Our target was a GNAT superfamily N-acetyltransferase from Nonomuraea. The site on it took in one face of a helix, several neighbouring loops and parts of the β-strands.

Here is the target's sequence: MIHLRQATPDDFPAIIGLIENAAAWLADKDTDQWQRPWPDRTARDARVMGGIEQRLTWVEERDGRVAATVTLTTAVQRELWAEHEPDTPALYLHRLVVHRDHAGHGMGAEIIDWAEARGPGLLRIDVWKTNESLHKYYLRQGFDFVGMSRLSGYPSAALFHRKMVTVG

And here is the starting design, a minibinder of 83 residues: MSQTLKDAKAFKKELEKYKPGSELSDDLLERFKKLAVFGAFNPDPEVFNTMYDIIQVIKEKFPDSPNTKKALDTYIAYNLPGN

Co-folded model of the target and the binder:
Amino acid sequence: MIHLRQATPDDFPAIIGLIENAAAWLADKDTDQWQRPWPDRTARDARVMGGIEQRLTWVEERDGRVAATVTLTTAVQRELWAEHEPDTPALYLHRLVVHRDHAGHGMGAEIIDWAEARGPGLLRIDVWKTNESLHKYYLRQGFDFVGMSRLSGYPSAALFHRKMVTVG
Amino acid sequence: MSQTLKDAKAFKKELEKYKPGSELSDDLLERFKKLAVFGAFNPDPEVFNTMYDIIQVIKEKFPDSPNTKKALDTYIAYNLPGN
Repeated sequence: MIHLRQATPDDFPAIIGLIENAAAWLADKDTDQWQRPWPDRTARDARVMGGIEQRLTWVEERDGRVAATVTLTTAVQRELWAEHEPDTPALYLHRLVVHRDHAGHGMGAEIIDWAEARGPGLLRIDVWKTNESLHKYYLRQGFDFVGMSRLSGYPSAALFHRKMVTVG
Repeated sequence: MSQTLKDAKAFKKELEKYKPGSELSDDLLERFKKLAVFGAFNPDPEVFNTMYDIIQVIKEKFPDSPNTKKALDTYIAYNLPGN
């Protein structure tokens, strides 16, 4: 069972380490996701630190080590979602990463379910357009493909959402 | 109000005074870039909203300036929570 805590600035190296662990694993896959920090290291690091400083980033620990992270916001993503009801209340998930040592045991799905319970009943994600395996992963997690973002030059442009099931 | 939020709101007001079709100067672009970087580390969520407003003003006032593309690229890199 997961017990996420908010990240602190001391977690920054471990969170970058998670991203780099995934990047190394992706290096021989059919995607360009994270093969270089996008658009560069300074900007990538600023986004990661920004999530930590704004208390939007969460970590899961196993045996005293950071095993997973996710960043959550309800701030409206107007440029990214401009063609797809940008003002609808939603919880946006970013940089959901599980360390490869902990992968394949459902931790990602647990984090997604935990996130859904914290939001207004609509989850939104954007996924690297070249990472088709990750598209299929999110479809298996009950997300629907919404469309491609028209935001020029942004590689994480495949948009997905998941609506909380209403018990009828 | 944080100093970053005060600076962002003041910059927005300054940009709003420009006539549509004006040039986005190199000085204004560099000031925007510095603000975007500092905004990424600010804990106040209203900074995201103000940075969004600023980029809308830039697109409205400076639609044909070459520096407008650079400003948008900076906003995307620093002020979206992104992956």

Every structure and binding effect here was inferred by computation, and none was observed in an experiment. Each variant was compared with its parent, meaning the best design up to that point.

Let's begin in the binder's fourth helix, with tyrosine 75 to leucine. Computed binding went down. Tyr75 had rested against the target's Glu79, and with leucine there, the model could not place the binder with confidence. Perhaps the broad aromatic ring covered the glutamate's side chain in a way that a smaller, branched group could not.

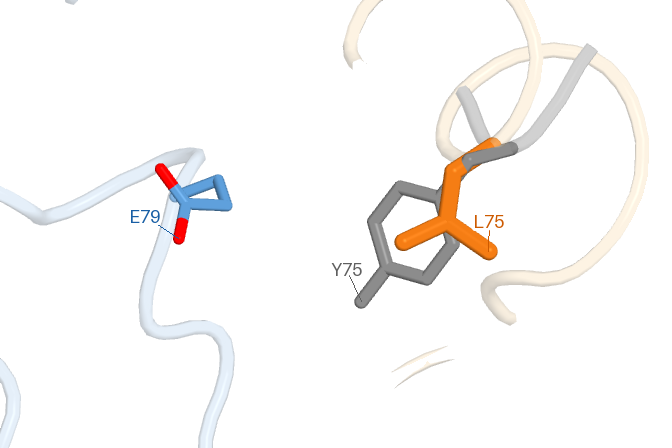
Tyrosine 75 to leucine beside the target's Glu79, with the old side chain in gray, the new one in orange and the target in blue. Dashes in these pictures mark polar contacts in a single prediction; some don't hold up in repeat predictions, and the text doesn't count them.

One residue along, isoleucine 76 to valine left computed binding about the same. Valine sat against the target's Trp38, Leu151 and Tyr154, just as isoleucine had, so this hydrophobic patch seemed to tolerate one carbon fewer. Elsewhere, the binder's Phe48 lost touch with the target's Gln54, and its Tyr75 with the target's Glu79. The parent was kept.

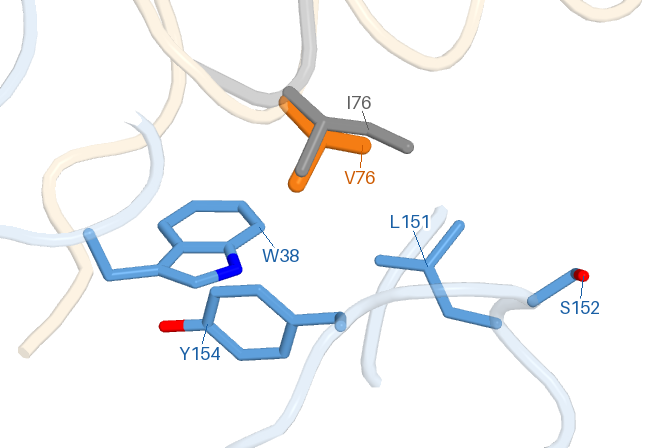
Isoleucine 76 to valine, with the target's Trp38, Leu151, Ser152 and Tyr154.

With isoleucine 76 to glutamate, the design was less likely to bind, by the model. No reliable arrangement of the complex emerged. Isoleucine had offered a nonpolar surface to the target's Trp38, Leu151 and Tyr154, and burying a charge among them would probably mean shedding water for little return.

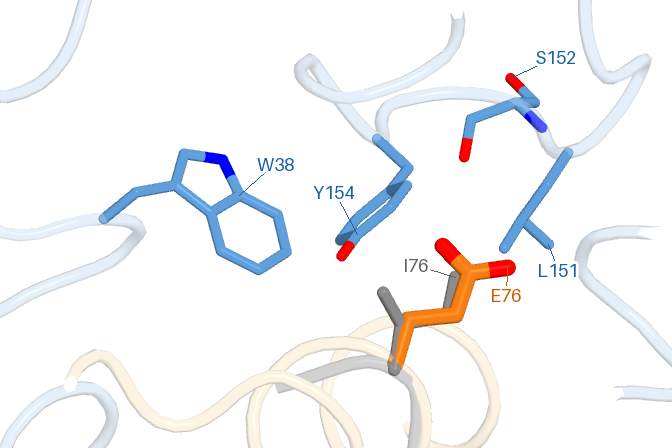
Isoleucine 76 to glutamate, laid onto the parent's pose near the target's Trp38, Leu151 and Tyr154.

Changing tyrosine 78 to serine brought a predicted loss. The binder's ring had lain over Ala43 and Ala46 on the target's helix, and without it the binder's position became uncertain. Alanines leave a low, nonpolar surface that a large side chain can cover, and serine was presumably too short and polar for that.

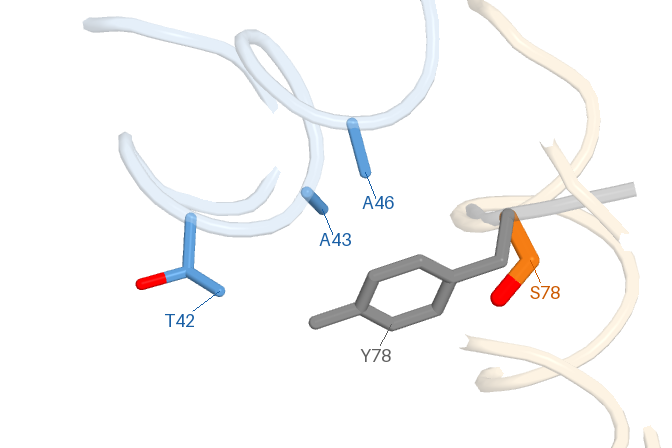
Tyrosine 78 to serine, laid onto the parent's pose by the target's Thr42, Ala43 and Ala46.

The next variant paired phenylalanine 48 to leucine with tyrosine 75 to glutamate, and computed binding fell. In the parent, these rings had met the target's Gln54 and Glu79, respectively; the variant could not be placed reliably. A glutamate facing the target's Glu79 might have been repelled, but we can't divide the blame between the mutations.

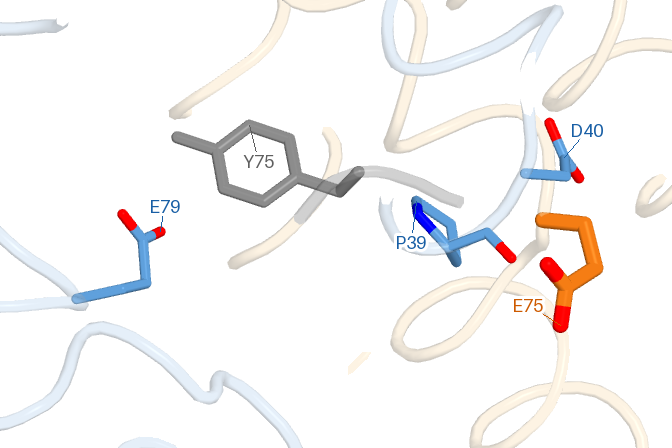
Tyrosine 75 to glutamate, superimposed on the parent's pose with the target's Pro39, Asp40 and Glu79.

In the binder's tail, glycine 82 to tyrosine made binding less likely, by the model. The backbone of Gly82 had formed a hydrogen bond with the target's Arg95, whereas the variant found no convincing fit. Glycine takes little room and adopts backbone angles that other residues resist, and either property may have mattered here.

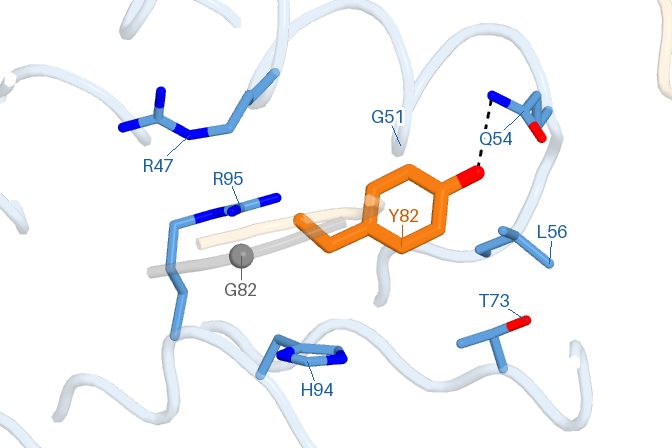
Glycine 82 to tyrosine, among target residues including Arg47, Thr73, His94 and Arg95.

Back in the fourth helix, tyrosine 75 to methionine lowered computed binding. The ring that had leaned on the target's Glu79 was gone, and the model was unsure where the binder sat. Methionine is long, flexible and nonpolar, which suggested that reach and hydrophobicity alone were not enough.

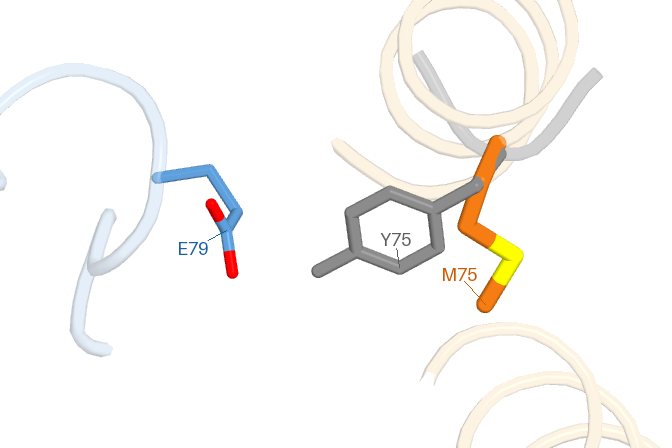
Tyrosine 75 to methionine, next to the target's Glu79.

What about tyrosine 75 to arginine? That was a predicted loss. You might have expected a salt bridge with the target's Glu79 to replace the ring's packing, but there was no dependable complex in which to see one. Taken together, the substitutions here pointed to a preference for tyrosine's shape over a complementary charge.

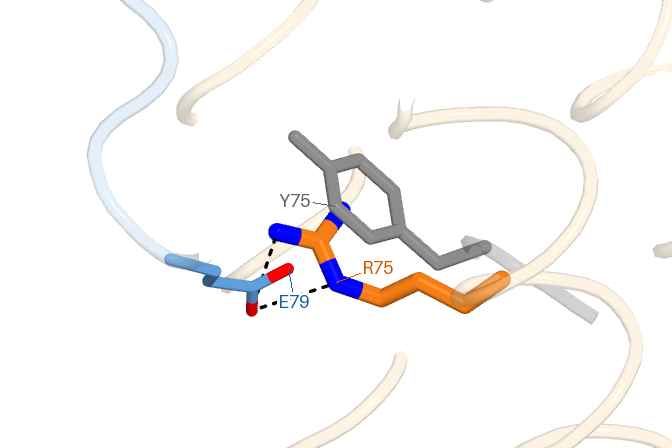
Tyrosine 75 to arginine, with the target's Glu79.

Then came leucine 72 to histidine together with isoleucine 76 to methionine, and computed binding went up. Leu72 had made no lasting contact, while His72 hydrogen-bonded to the target's Glu79, something a leucine side chain cannot do. Met76 stayed against the target's Leu151 and Tyr154 but gave up Trp38. New contacts also appeared elsewhere, including a hydrogen bond from the binder's Asn83 to the target's Tyr154. The histidine's bond was a plausible contributor, though neither mutation was tested alone. Both were carried forward.

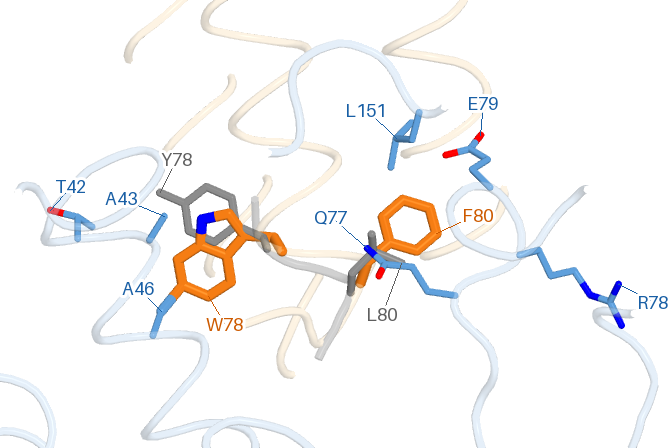
Leucine 80 to phenylalanine and tyrosine 78 to tryptophan, with target residues including Ala43, Ala46, Gln77 and Leu151.



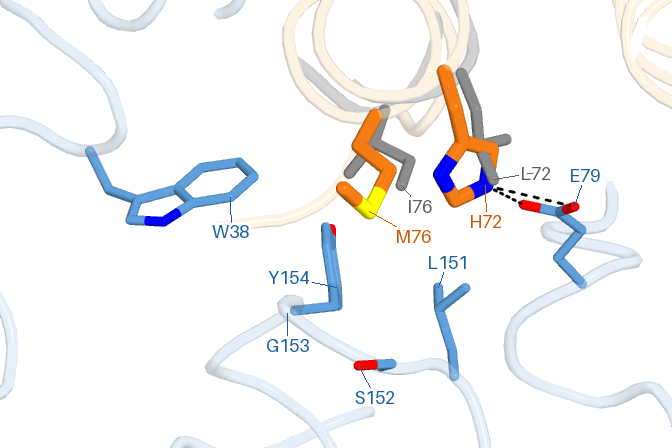
Isoleucine 76 to methionine and leucine 72 to histidine, with target residues including Trp38, Glu79, Leu151 and Tyr154.

Just before that pair, the starting design had also been given tyrosine 78 to tryptophan with leucine 80 to phenylalanine, a predicted loss. Tyr78 had covered the target's Ala43 and Ala46, and Leu80 had only grazed its Arg47 and Leu151. The variant had no trustworthy placement, possibly because one or both larger rings crowded the interface.

On the parent carrying His72 and Met76, alanine 40 to histidine with glutamine 56 to tyrosine gave a large predicted loss. The backbone of Ala40 had hydrogen-bonded to the target's Gln54, and the side chain of Gln56 to its Glu79. The model could no longer settle on a complex. Added bulk at either position might have been responsible.

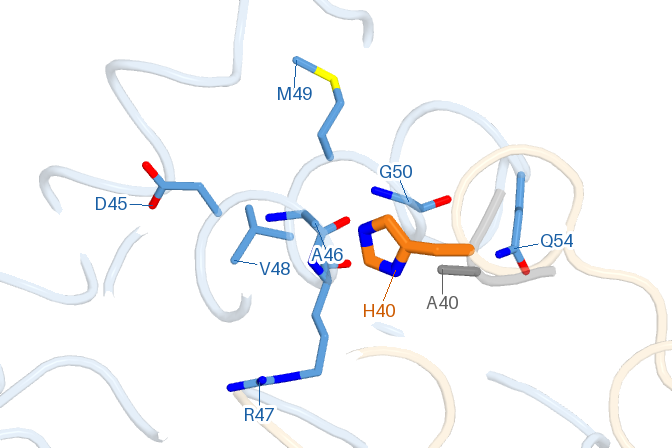
Alanine 40 to histidine, laid onto the parent's pose near the target's Ala46, Met49, Gly50 and Gln54.

With phenylalanine 41 to tyrosine, in the second helix, computed binding rose sharply. Phe41 had touched the target's Met49, Gly50 and Glu53. Tyr41 lay against Ala46 and Met49, and its backbone bonded to the target's Gln54 as the bond from the binder's Ala40 disappeared. The binder's Pro43 and Pro45 now met the target's Gly50 and Ala75, and its Asn49 hydrogen-bonded to the target's Arg78. The added hydroxyl had no evident partner, so the benefit may have come from a reseating of this whole stretch. This variant became the parent.

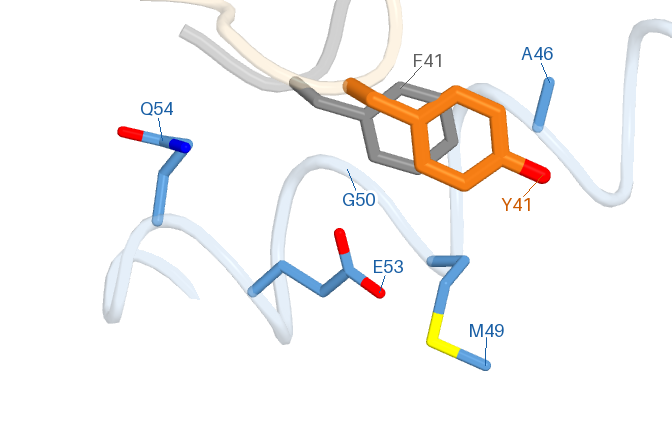
Phenylalanine 41 to tyrosine, with the target's Ala46, Met49, Gly50, Glu53 and Gln54.

In the adjoining loop, aspartate 44 to threonine made the design more likely to bind, by the model. Asp44 had had no consistent partner, and Thr44 only brushed the target's Gln54 and Ala75. The binder's Asn42 gained a hydrogen bond to that glutamine, while backbone bonds from its Tyr41 and Gly82 were lost. These contacts did not clearly explain the result. The threonine was kept.

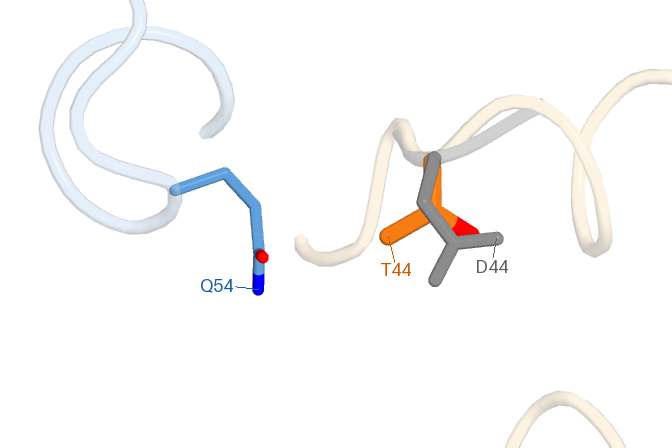
Aspartate 44 to threonine, beside the target's Gln54.

Combining lysine 59 to arginine with glycine 82 to serine sent computed binding down. Arg59 preserved the lysine's salt bridge with the target's Glu79, but the binder's Gln56 and His72 lost their hold on that residue. Ser82 bonded to the target's Asp126 and Tyr154 in place of glycine's backbone bond to Arg95. The new hydrogen bonds apparently did not repay those lost, and either mutation could have been the cause.

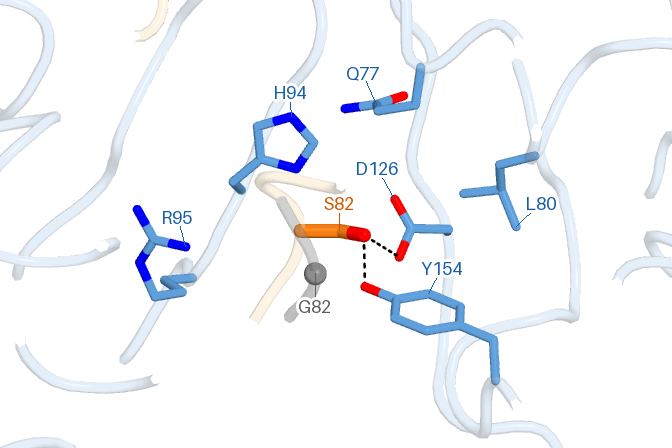
Glycine 82 to serine, with target residues including Arg95, Asp126 and Tyr154.

In the third helix, phenylalanine 48 to valine with glutamine 56 to lysine produced a predicted gain. Phe48 had by now only skimmed the target's Ala75, whereas Val48 nestled against it. Lys56 gave up glutamine's hydrogen bond to the target's Glu79 and found no stable replacement. In the binder's tail, Gly82 regained a backbone bond to the target's Arg47, and Pro81 left the target's His94. The smaller valine may have allowed a closer fit, but its effect was not isolated. Both mutations were retained.

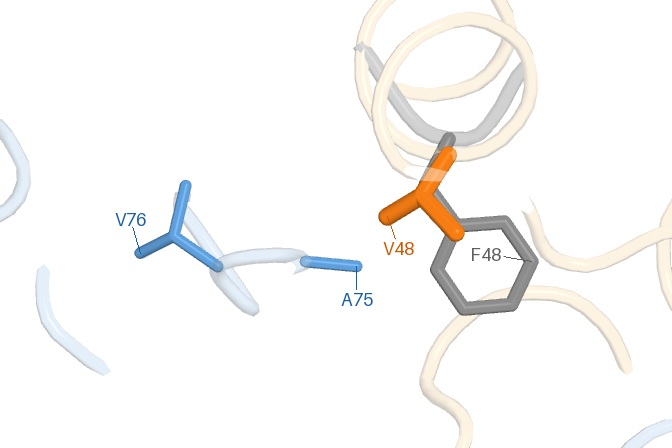
Phenylalanine 48 to valine, by the target's Ala75 and Val76.

That variant was the best of the series, carrying Tyr41, Thr44, Val48, Lys56, His72 and Met76. By the model, it was far more likely to bind than the starting design, and its interface was predicted with confidence.

Its sequence was: MSQTLKDAKAFKKELEKYKPGSELSDDLLERFKKLAVFGAYNPTPEVVNTMYDIIKVIKEKFPDSPNTKKAHDTYMAYNLPGN

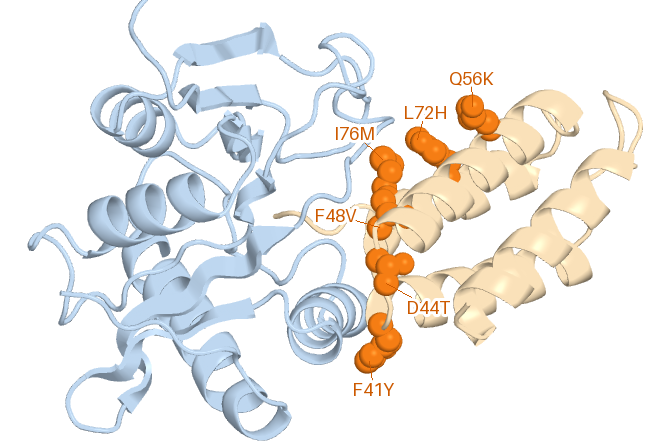
The whole final complex, with the target in pale blue, the binder in pale orange and the side chains that differ from the start as orange spheres.

So what did this target want from a binder? Along its helix, at Ala43, Ala46 and Met49, the predictions favored tyrosines at binder positions 41 and 78. Near the target's Gln54 and Ala75, they favored threonine over aspartate at binder position 44, and a compact valine at 48 when paired with lysine at 56. The target's Arg78 and Glu79 were met by the binder's Tyr52 and Tyr75, hydrogen bonds from Asn49 and His72, and a salt bridge from Lys59. The target's Leu151 and Tyr154 suited a nonpolar side chain at binder position 76, and the binder's tail held on largely through the backbone of Pro81 and Gly82.

The predictions argued against replacing the binder's Tyr75, putting a negative charge at 76, shrinking 78 to serine or giving 82 a bulky side chain. They also disfavored enlarging positions 40 and 56 together, or 78 and 80 together, and pairing arginine at 59 with serine at 82.